# Minibinder substitutions against a glycosyl transferase family 28 C-terminal domain-containing protein

Target sequence: MIFVTVGTVQFNDLVKKIDEIAKSSKEEFLIQIGEGKYIPKHCKWFRFKVPLTEYFKKSKLVITHGGAGTLFECLNLGVRIIAVPNLGAKASHQLDLVYELDKAGYIIMSDLENLEKAIYDKKNLKEYVKVKCTIDKVIENFLNISSS

Starting binder: MLTKDDFKEIFIDWLKEYAKNHGFPDEVVEAAAKEFDKNIDPADTTEDMLRILLNFMVAIMRVAERLRRRR

This is the structural model for those sequences.
């Protein structure tokens, strides 16, 4: 399964493009279309669900608008990601984040014109490797501490 | 090119939304933001700052999942 998410707002151009690709594809597509008015004709869709985790786990590929939470949840799960930045959104660093993750080799950045090529690209991507950090202890102190 | 301040903004914006959805108190958000700031340095490479951001977000997600399973 290929899961596509545009987040909670609209990105009709991405949804239209995926719908066109799905028409001729043997892959199963599921699209979160958010507030978009375009209704896919060739794939399953929904508007809003929380959490998306089970869709990420079921997918061999996630195509996303580039929200940081989606990007990093998928990296943590080891799911292959294509990000198509929604330049109409007011996400302050979405394009820059996607660009740097692509440059570092963690994800594939694409536009709509190159999206079908990106879907069938077999390029190797880096896997996220957890590095020790102190934030676990900080959060546990606030949530679990009885300093009695 | 993303700066230290840009990475901090990305982290804080995500953390506020994540904490709201998972019931983390404001104190946790403030403490996590301070810890992130201590661990990211303007002299770090962009890839190092990306890894730090990813490590922090993933660690927070793991704590939230652990707490959910204990309910």
């Amino acid at each position: 399964m290929i899961f596509v998410t545009v987040g909670t707002v609209q990105f009709n151009d991405l949804v239209k493009k995926i719908d066109e690709i799905a028409k001729s594809s043997k892959e199963e597509f599921l699209i979160q279309i958010g507030e978009g008015k375009y209704i896919p004709k060739h794939c399953k869709w929904f508007r809003f669900k929380v959490p998306l985790t089970e869709y990420f786990k079921k997918s061999k590929l996630v195509i996303t608008h580039g929200g940081a939470g989606t990007l990093f949840e998928c990296l943590n799960l080891g799911v292959r990601i294509i990000a198509v930045p929604n330049l109409g959104a007011k996400a302050s660093h979405q394009l820059d984040l996607v660009y740097e993750l692509d440059k570092a080799g963690y994800i594939i950045m694409s536009d709509l014109e190159n999206l079908e090529k990106a879907i069938y690209d077999k390029k190797n991507l880096k896997e996220y490797v957890k590095v020790k950090c102190t934030i676990d202890k900080v959060i546990e102190n606030f949530l679990n501490i009885s300093s009695s | 090119m993303l700066t230290k301040d840009d990475f901090k903004e990305i982290f804080i914006d995500w953390l506020k939304e994540y904490a709201k959805n998972h019931g983390f108190p404001d104190e946790v958000v403030e403490a996590a933001a301070k810890e992130f700031d201590k661990n990211i340095d303007p002299a770090d490479t962009t890839e190092d700052m990306l890894r730090i951001l990813l490590n922090f977000m993933v660690a927070i997600m793991r704590v939230a999942e652990r707490l959910r399973r204990r309910r």

All structures and binding outcomes here are computer predictions, not measurements.

## Round 1

In the binder's third helix, Thr46 touches target Glu100, Arg51 grazes target Tyr106, and Leu54 meets target Phe72, Leu75 and Tyr128. Is binding worse or better with p.Thr46Met + p.Arg51Leu + p.Leu54Ile?

Prediction: Better, and this becomes the current lead. Met46 keeps its contact, Ile54 retains target Phe72 and Tyr128, and Leu51 joins it against Tyr128. A nonpolar neighbor may suit that ring, though no substitution is tested alone.

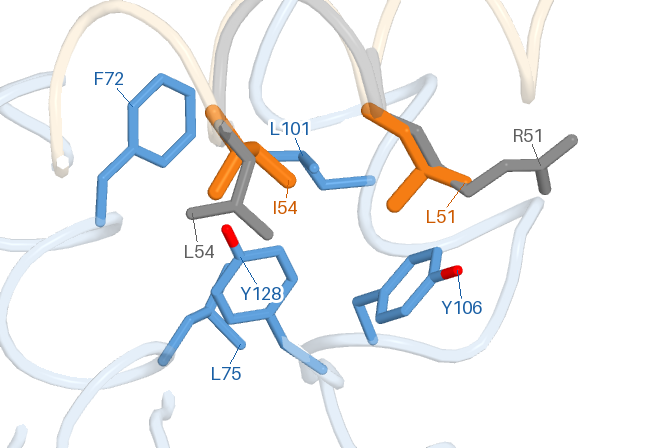
Binder p.Leu54Ile and p.Arg51Leu near target Phe72, Leu75, Tyr106 and Tyr128, with old side chains gray, new ones orange and target residues blue. Dashes in these pictures mark polar contacts in a single prediction; only those that persist from model to model count as bonds in the text.

## Round 2

Binder Leu2, in the opening loop, touches target Asp96, Leu97 and Glu100, while Met57 in helix 3 meets target Ala68 and Phe72. Is p.Leu2Ile + p.Met57Leu a gain, a loss or neutral?

Prediction: A large loss, so the current lead stays. Ile2 misses target Leu97, and Leu57 misses target Ala68. Their different branching may fit these surfaces poorly.

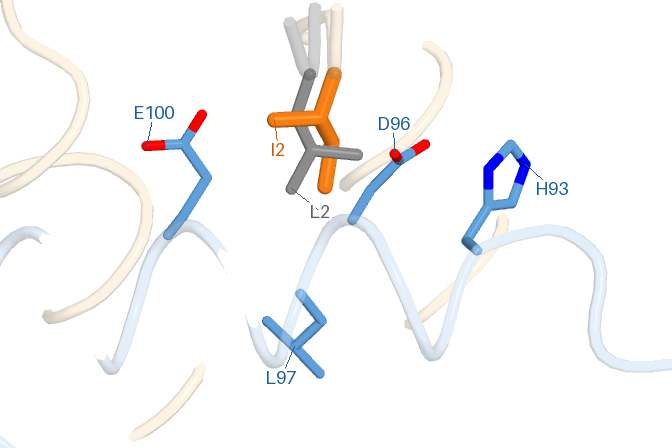
Binder p.Leu2Ile beside target Asp96, Leu97 and Glu100.

## Round 3

Binder Asp6 in helix 1 touches target His93, and Val28 in helix 2 meets target Ile139, Phe142 and Leu143. Binder Leu53 rests on target Phe72, and Arg70 skims the target's tail. Would p.Asp6Ser + p.Val28Met + p.Leu53Ile + p.Arg70Gly help or hurt?

Prediction: Hurt, badly. Ser6 and Ile53 keep their partners, Gly70 has none, and Met28 retains only target Phe142. Methionine may be too long for this hydrophobic patch.

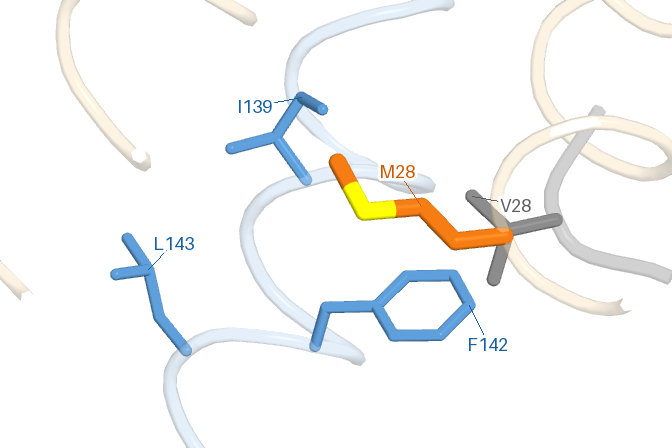
Binder p.Val28Met near target Ile139, Phe142 and Leu143.

## Round 4

Binder Glu27 and Ala31 touch target Phe142, and Leu67 touches target Ile145. What word describes the effect of p.Glu27Asp + p.Ala31Val + p.Leu67Val?

Prediction: None, roughly, so the current lead stays. Asp27 and Val31 both keep target Phe142, while Val67 only brushes target Leu143 and Ile145. These positions seem to tolerate modest size changes.

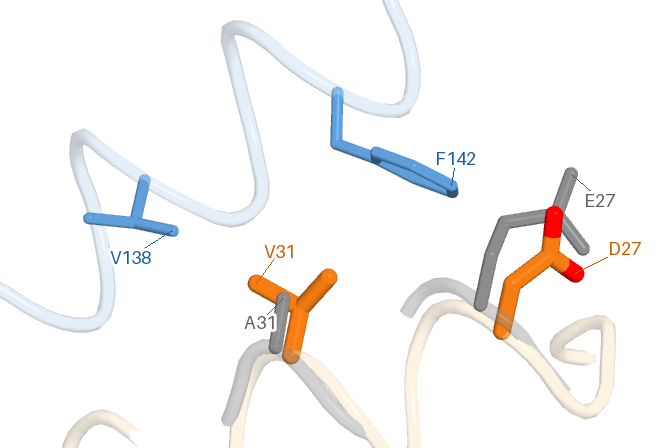
Binder p.Ala31Val and p.Glu27Asp near target Val138 and Phe142.

## Round 5

Binder Glu47 hydrogen-bonds to target Tyr106 and pairs with target Lys126, while Asn55 bonds to target Tyr128. Binder Phe56 covers target Cys133 and Ile135, and Arg66 engages target Glu140 and Ser148. Should p.Glu47Asp + p.Asn55Gln + p.Phe56Tyr + p.Arg66Lys bind worse than the current lead?

Prediction: Yes, worse. Gln55 and Tyr56 preserve the old contacts and both salt bridges survive, but the bonds to target Tyr106 and Ser148 vanish. Asp47 may be too short to serve two partners.

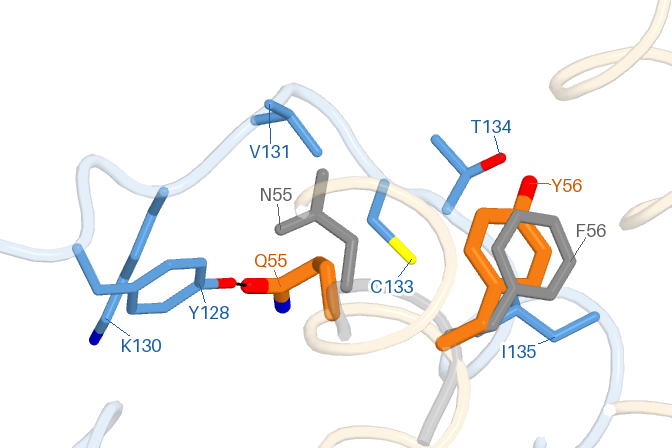
Binder p.Asn55Gln and p.Phe56Tyr near target Tyr128, Val131, Cys133 and Ile135.

## Round 6

Binder Ala31 touches target Phe142, and Ile54 lies against target Phe72 and Tyr128. Does p.Ala31Met + p.Ile54Asp make binding worse or better?

Prediction: Far worse. Met31 adds target Val138 and Ile139, and Asp54 gains a hydrogen bond to target Tyr128. Burying a charge between aromatic rings probably costs more than these contacts repay.

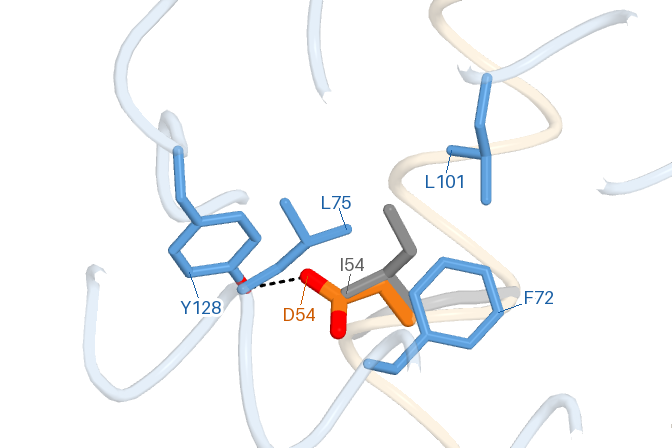
Binder p.Ile54Asp among target Phe72, Leu75, Leu101 and Tyr128.

## Round 7

Binder Val28 meets target Ile139, Phe142 and Leu143, while Ala59 in helix 3 lightly touches target Cys133, Ile135 and Asp136. Does p.Val28Gln + p.Ala59Trp count as gain, loss or neutral?

Prediction: Loss. Trp59 reaches target Lys130, Ile135 and Ile139, but binder Ile60 loses Ile139, and Gln28 keeps only target Phe142. Both larger side chains may crowd the interface.

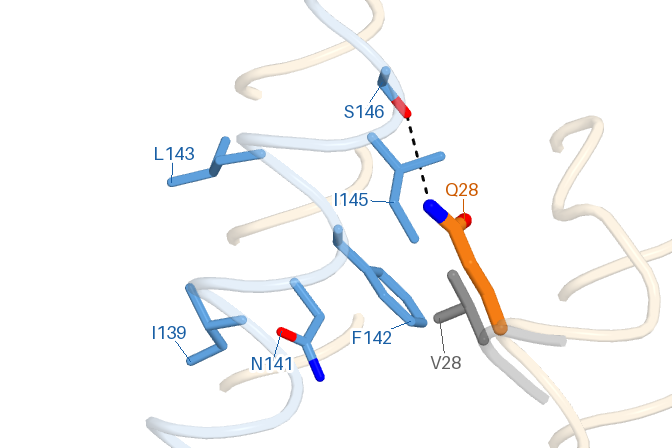
Binder p.Val28Gln near target Ile139, Phe142 and Leu143.

## Round 8

Binder Trp14 in helix 1 grazes target Gly69, and Ile60 sits against target Ile135 and Ile139. Does p.Trp14Leu + p.Ile60Lys help or hurt?

Prediction: It hurts greatly. Leu14 picks up target Ala68 and Phe72, but Lys60 makes no lasting contact. Trading a hydrophobic side chain for a charge beside two isoleucines is the likelier cause.

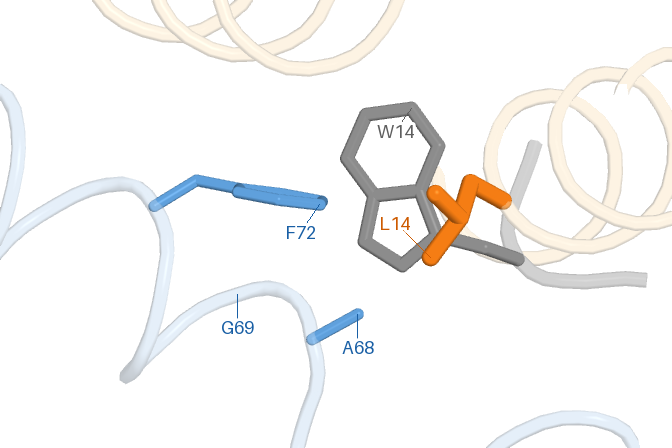
Binder p.Trp14Leu near target Ala68, Gly69 and Phe72.

## Round 9

Binder Leu50 touches target Glu100 and Leu101, and Phe56 covers target Cys133 and Ile135. What follows from p.Leu50Phe + p.Phe56Val?

Prediction: Decline, and a steep one. Phe50 adds target Leu97, but binder Leu2 loses it, and Val56 no longer reaches target Cys133. One site may be overfilled and the other underfilled.

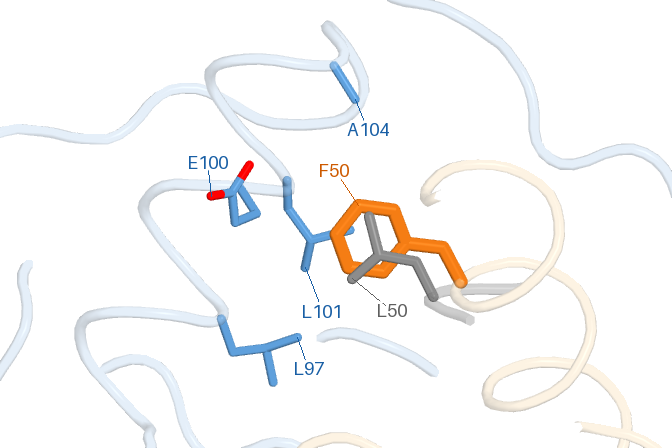
Binder p.Leu50Phe near target Leu97, Glu100 and Leu101.

## Round 10

Binder Met1 brushes target Glu100, and Val28 meets target Ile139, Phe142 and Leu143. Binder Asn55 bonds to target Tyr128, and Arg66 engages target Glu140 and Ser148. Should p.Met1Gly + p.Val28Ala + p.Asn55Asp + p.Arg66Lys bind worse than the current lead?

Prediction: No, better, and it becomes the current lead. Gly1 remains marginal, Lys66 keeps the salt bridge, and Asp55 keeps its bond while adding target Val131. Ala28 touches only target Phe142, but binder Phe24 and Ala32 now reach target Ile139. A smaller residue may let helix 2 settle closer.

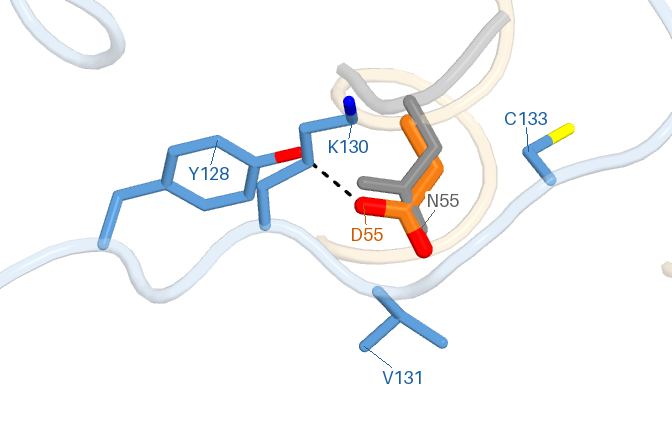
Binder p.Asn55Asp near target Tyr128, Lys130 and Val131.

## Round 11

Binder Asp6 and Glu9 touch target His93, Glu9 through a hydrogen bond. Binder Glu27 meets target Phe142, and Val58 meets target Phe72 and Asn76. Is binding worse or better with p.Asp6Thr + p.Glu9Leu + p.Glu27Leu + p.Val58Ile?

Prediction: Worse. Thr6, Leu27 and Ile58 keep their partners, but Leu9 leaves target His93. Removing both acids beside that histidine plausibly contributes.

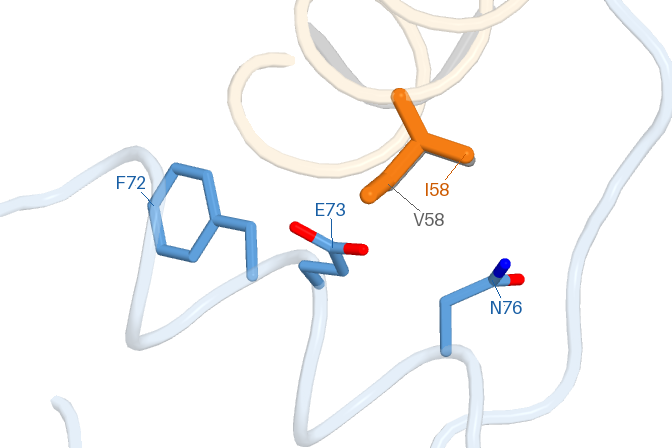
Binder p.Val58Ile near target Phe72, Glu73 and Asn76.

## Round 12

Binder Ala31 touches target Phe142, and Met57 meets target Ala68 and Phe72. Is p.Ala31Ile + p.Met57Gly a gain, a loss or neutral?

Prediction: Gain, giving a new current lead. Ile31 spans target Ile139 and Phe142. Gly57 scarcely touches the target, but binder Trp14 now lies against target Ala68, Gly69 and Phe72. Glycine may clear room for that ring, which the leucine of round 2 would not, though either substitution could supply the gain.

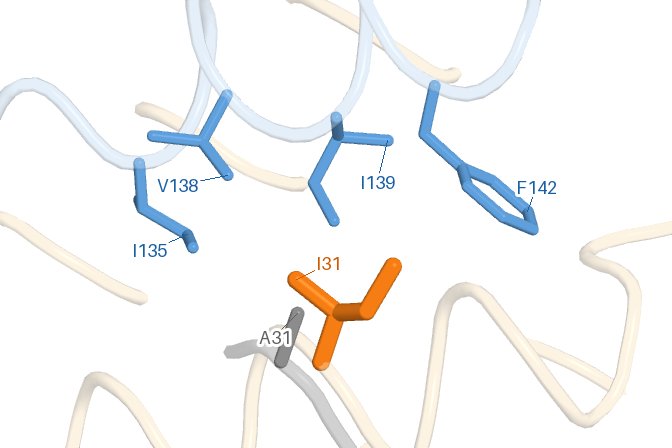
Binder p.Ala31Ile near target Ile139 and Phe142.

## Round 13

Binder Asp6 and Ile10 touch target His93, and Val63 meets target Asp136, Ile139 and Glu140. Binder Arg70 bonds to the backbone of target Asn144 and touches target Ile145. Would p.Asp6Leu + p.Ile10Tyr + p.Val63Asn + p.Arg70Tyr help or hurt?

Prediction: Hurt. Tyr10 adds target Ala68 and Leu97, but Leu6 only skims target His93. Asn63 keeps just target Ile139, and Tyr70 shifts to target Leu143, giving up the backbone bond. These losses may outweigh the added packing.

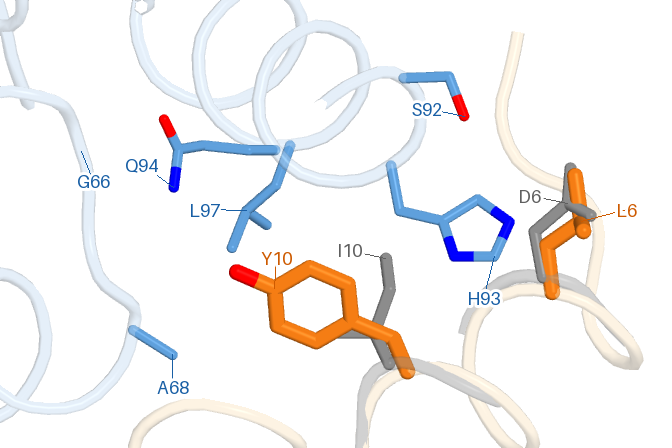
Binder p.Ile10Tyr and p.Asp6Leu near target Ala68, His93 and Leu97.

## Round 14

Binder Asp6 touches target His93, Phe24 (in a loop) touches target Ile139, and Glu27 touches target Phe142. Binder Asp55 bonds to target Tyr128 and the Val131 backbone, and contacts target Cys133. What word sums up p.Asp6Asn + p.Phe24Tyr + p.Glu27Leu + p.Asp55Gly?

Prediction: Decline, a large one. Leu27 holds its contact, Tyr24 loosens and Asn6 disengages. Gly55 bonds to target Tyr128 only through its backbone, probably leaving that target loop poorly anchored.

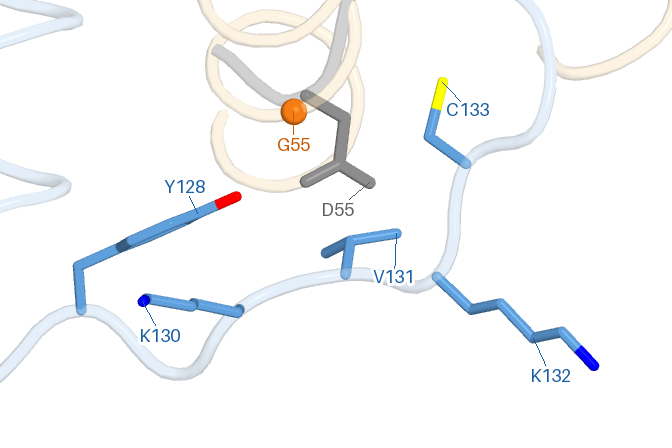
Binder p.Asp55Gly near target Tyr128, Val131 and Cys133.

## Round 15

Binder Pro25 touches target Leu143, Val58 meets target Phe72 and Asn76, and Met61 covers target Gly69 and Phe72. Should p.Pro25Tyr + p.Val58Leu + p.Met61Glu bind worse than the current lead?

Prediction: Yes, worse. Tyr25 keeps its partner and Leu58 adds target Tyr128. However, Glu61 gives up methionine's packing and sits near target Glu73, where like charges probably repel.

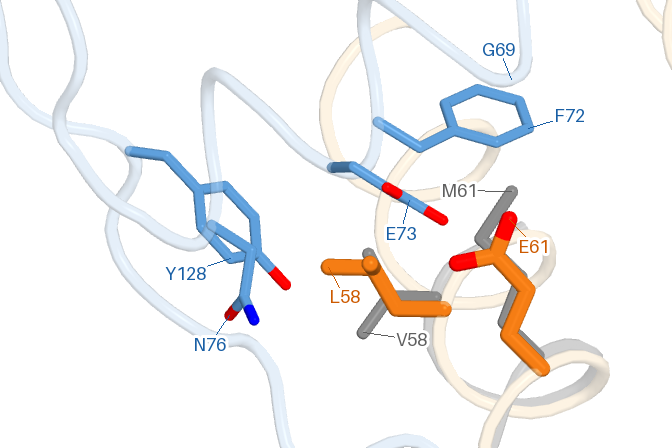
Binder p.Val58Leu and p.Met61Glu near target Gly69, Phe72, Glu73 and Asn76.

## Round 16

Binder Leu2 touches target Asp96, Leu97 and Glu100, and Glu35 touches target Ile135. Binder Ala59 meets target Asp136, and Lys66 pairs with target Glu140. Is binding worse or better with p.Leu2Tyr + p.Glu35Arg + p.Ala59Lys + p.Lys66Met?

Prediction: Far worse. Tyr2 bonds to target Asp96, Arg35 adds target Val138, Lys59 bonds to the target's backbone, and Met66 spreads along its tail. Yet Tyr2 misses target Leu97, the Glu140 salt bridge disappears, and binder Asp6 and Glu9 lose interactions with target His93. Those contacts may matter more than the new ones.

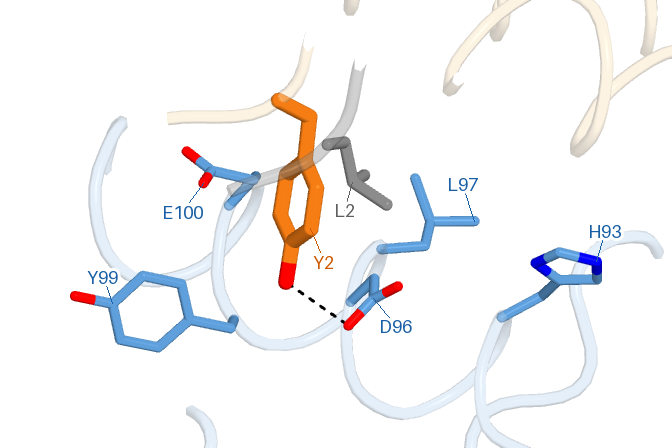
Binder p.Leu2Tyr near target His93, Asp96, Leu97 and Glu100.

## Round 17

Binder Phe24 touches target Ile139, and Arg62 forms a salt bridge with target Asp136. Does p.Phe24Leu + p.Arg62Ser count as gain, loss or neutral?

Prediction: Neutral, so the current lead stays. Leu24 loses its contact, and Ser62 merely brushes target Glu140. Both original interactions appear dispensable, and the contacts do not show why.

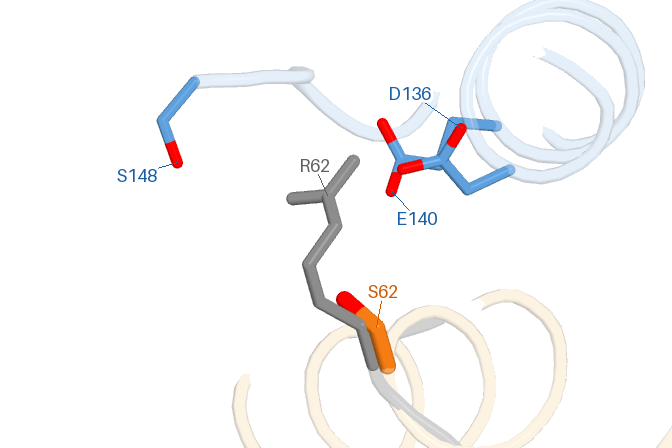
Binder p.Arg62Ser near target Asp136 and Glu140.

## Round 18

Binder Asn39 in helix 2 has no stable target partner, Phe56 covers target Cys133 and Ile135, and Arg62 pairs with target Asp136. Would p.Asn39Glu + p.Phe56Tyr + p.Arg62Ser help or hurt?

Prediction: Neither, really, and the current lead stays. Glu39 and Ser62 make no persistent contact, while Tyr56 keeps both partners. Either aromatic ring seems acceptable, suggesting that round 5's decline arose elsewhere.

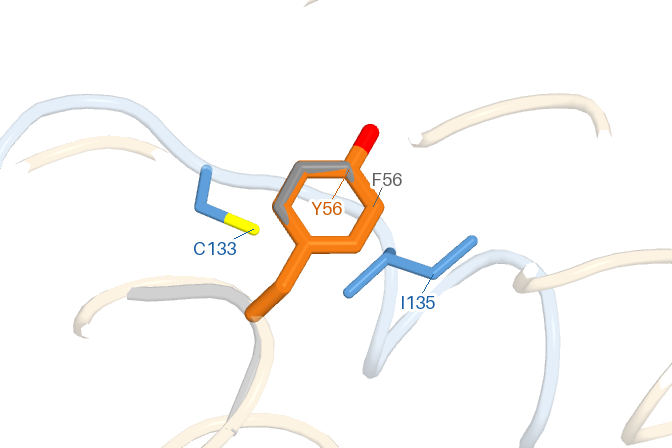
Binder p.Phe56Tyr beside target Cys133 and Ile135.

## What the predictions favor

The best design comes from round 12 and also carries the substitutions of rounds 1 and 10. It is predicted to bind far better than the starting binder, with a confidently modelled interface.

Final binder: GLTKDDFKEIFIDWLKEYAKNHGFPDEAVEIAAKEFDKNIDPADTMEDMLLILIDFGVAIMRVAEKLRRRR

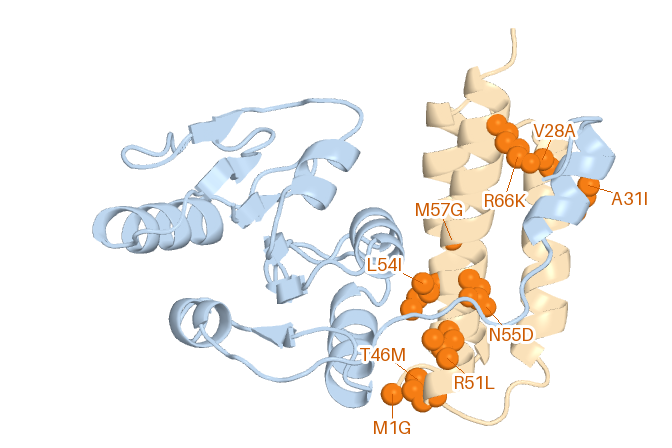
The final complex, with the target pale blue, the binder pale orange and side chains that differ from the start as orange spheres.

Because substitutions come in groups, each preference is an inference. The predictions favor hydrophobic cover from binder helix 3: Leu50 on target Leu101, Leu51 and Ile54 on target Tyr128, Met61 on target Phe72, and an aromatic residue at 56 on target Cys133 and Ile135. Small binder residues at 28 and 57 appear to make room for neighbors, with Ile31 on target Ile139 and Phe142, and Trp14 on target Ala68 and Phe72. Binder Leu2 suits target Leu97.

Among polar contacts, the predictions favor binder Asp6 and Glu9 at target His93, Glu47 at target Tyr106 and Lys126, Asp55 at target Tyr128 and Val131, and a positive charge at 66 facing target Glu140. The salt bridge from binder Arg62 seems optional.

They disfavor charges at binder positions 54, 60 and 61, long side chains at 28, and bulky ones at 50 and 59. Extra contacts alone do not promise better predicted binding, especially when they displace existing ones.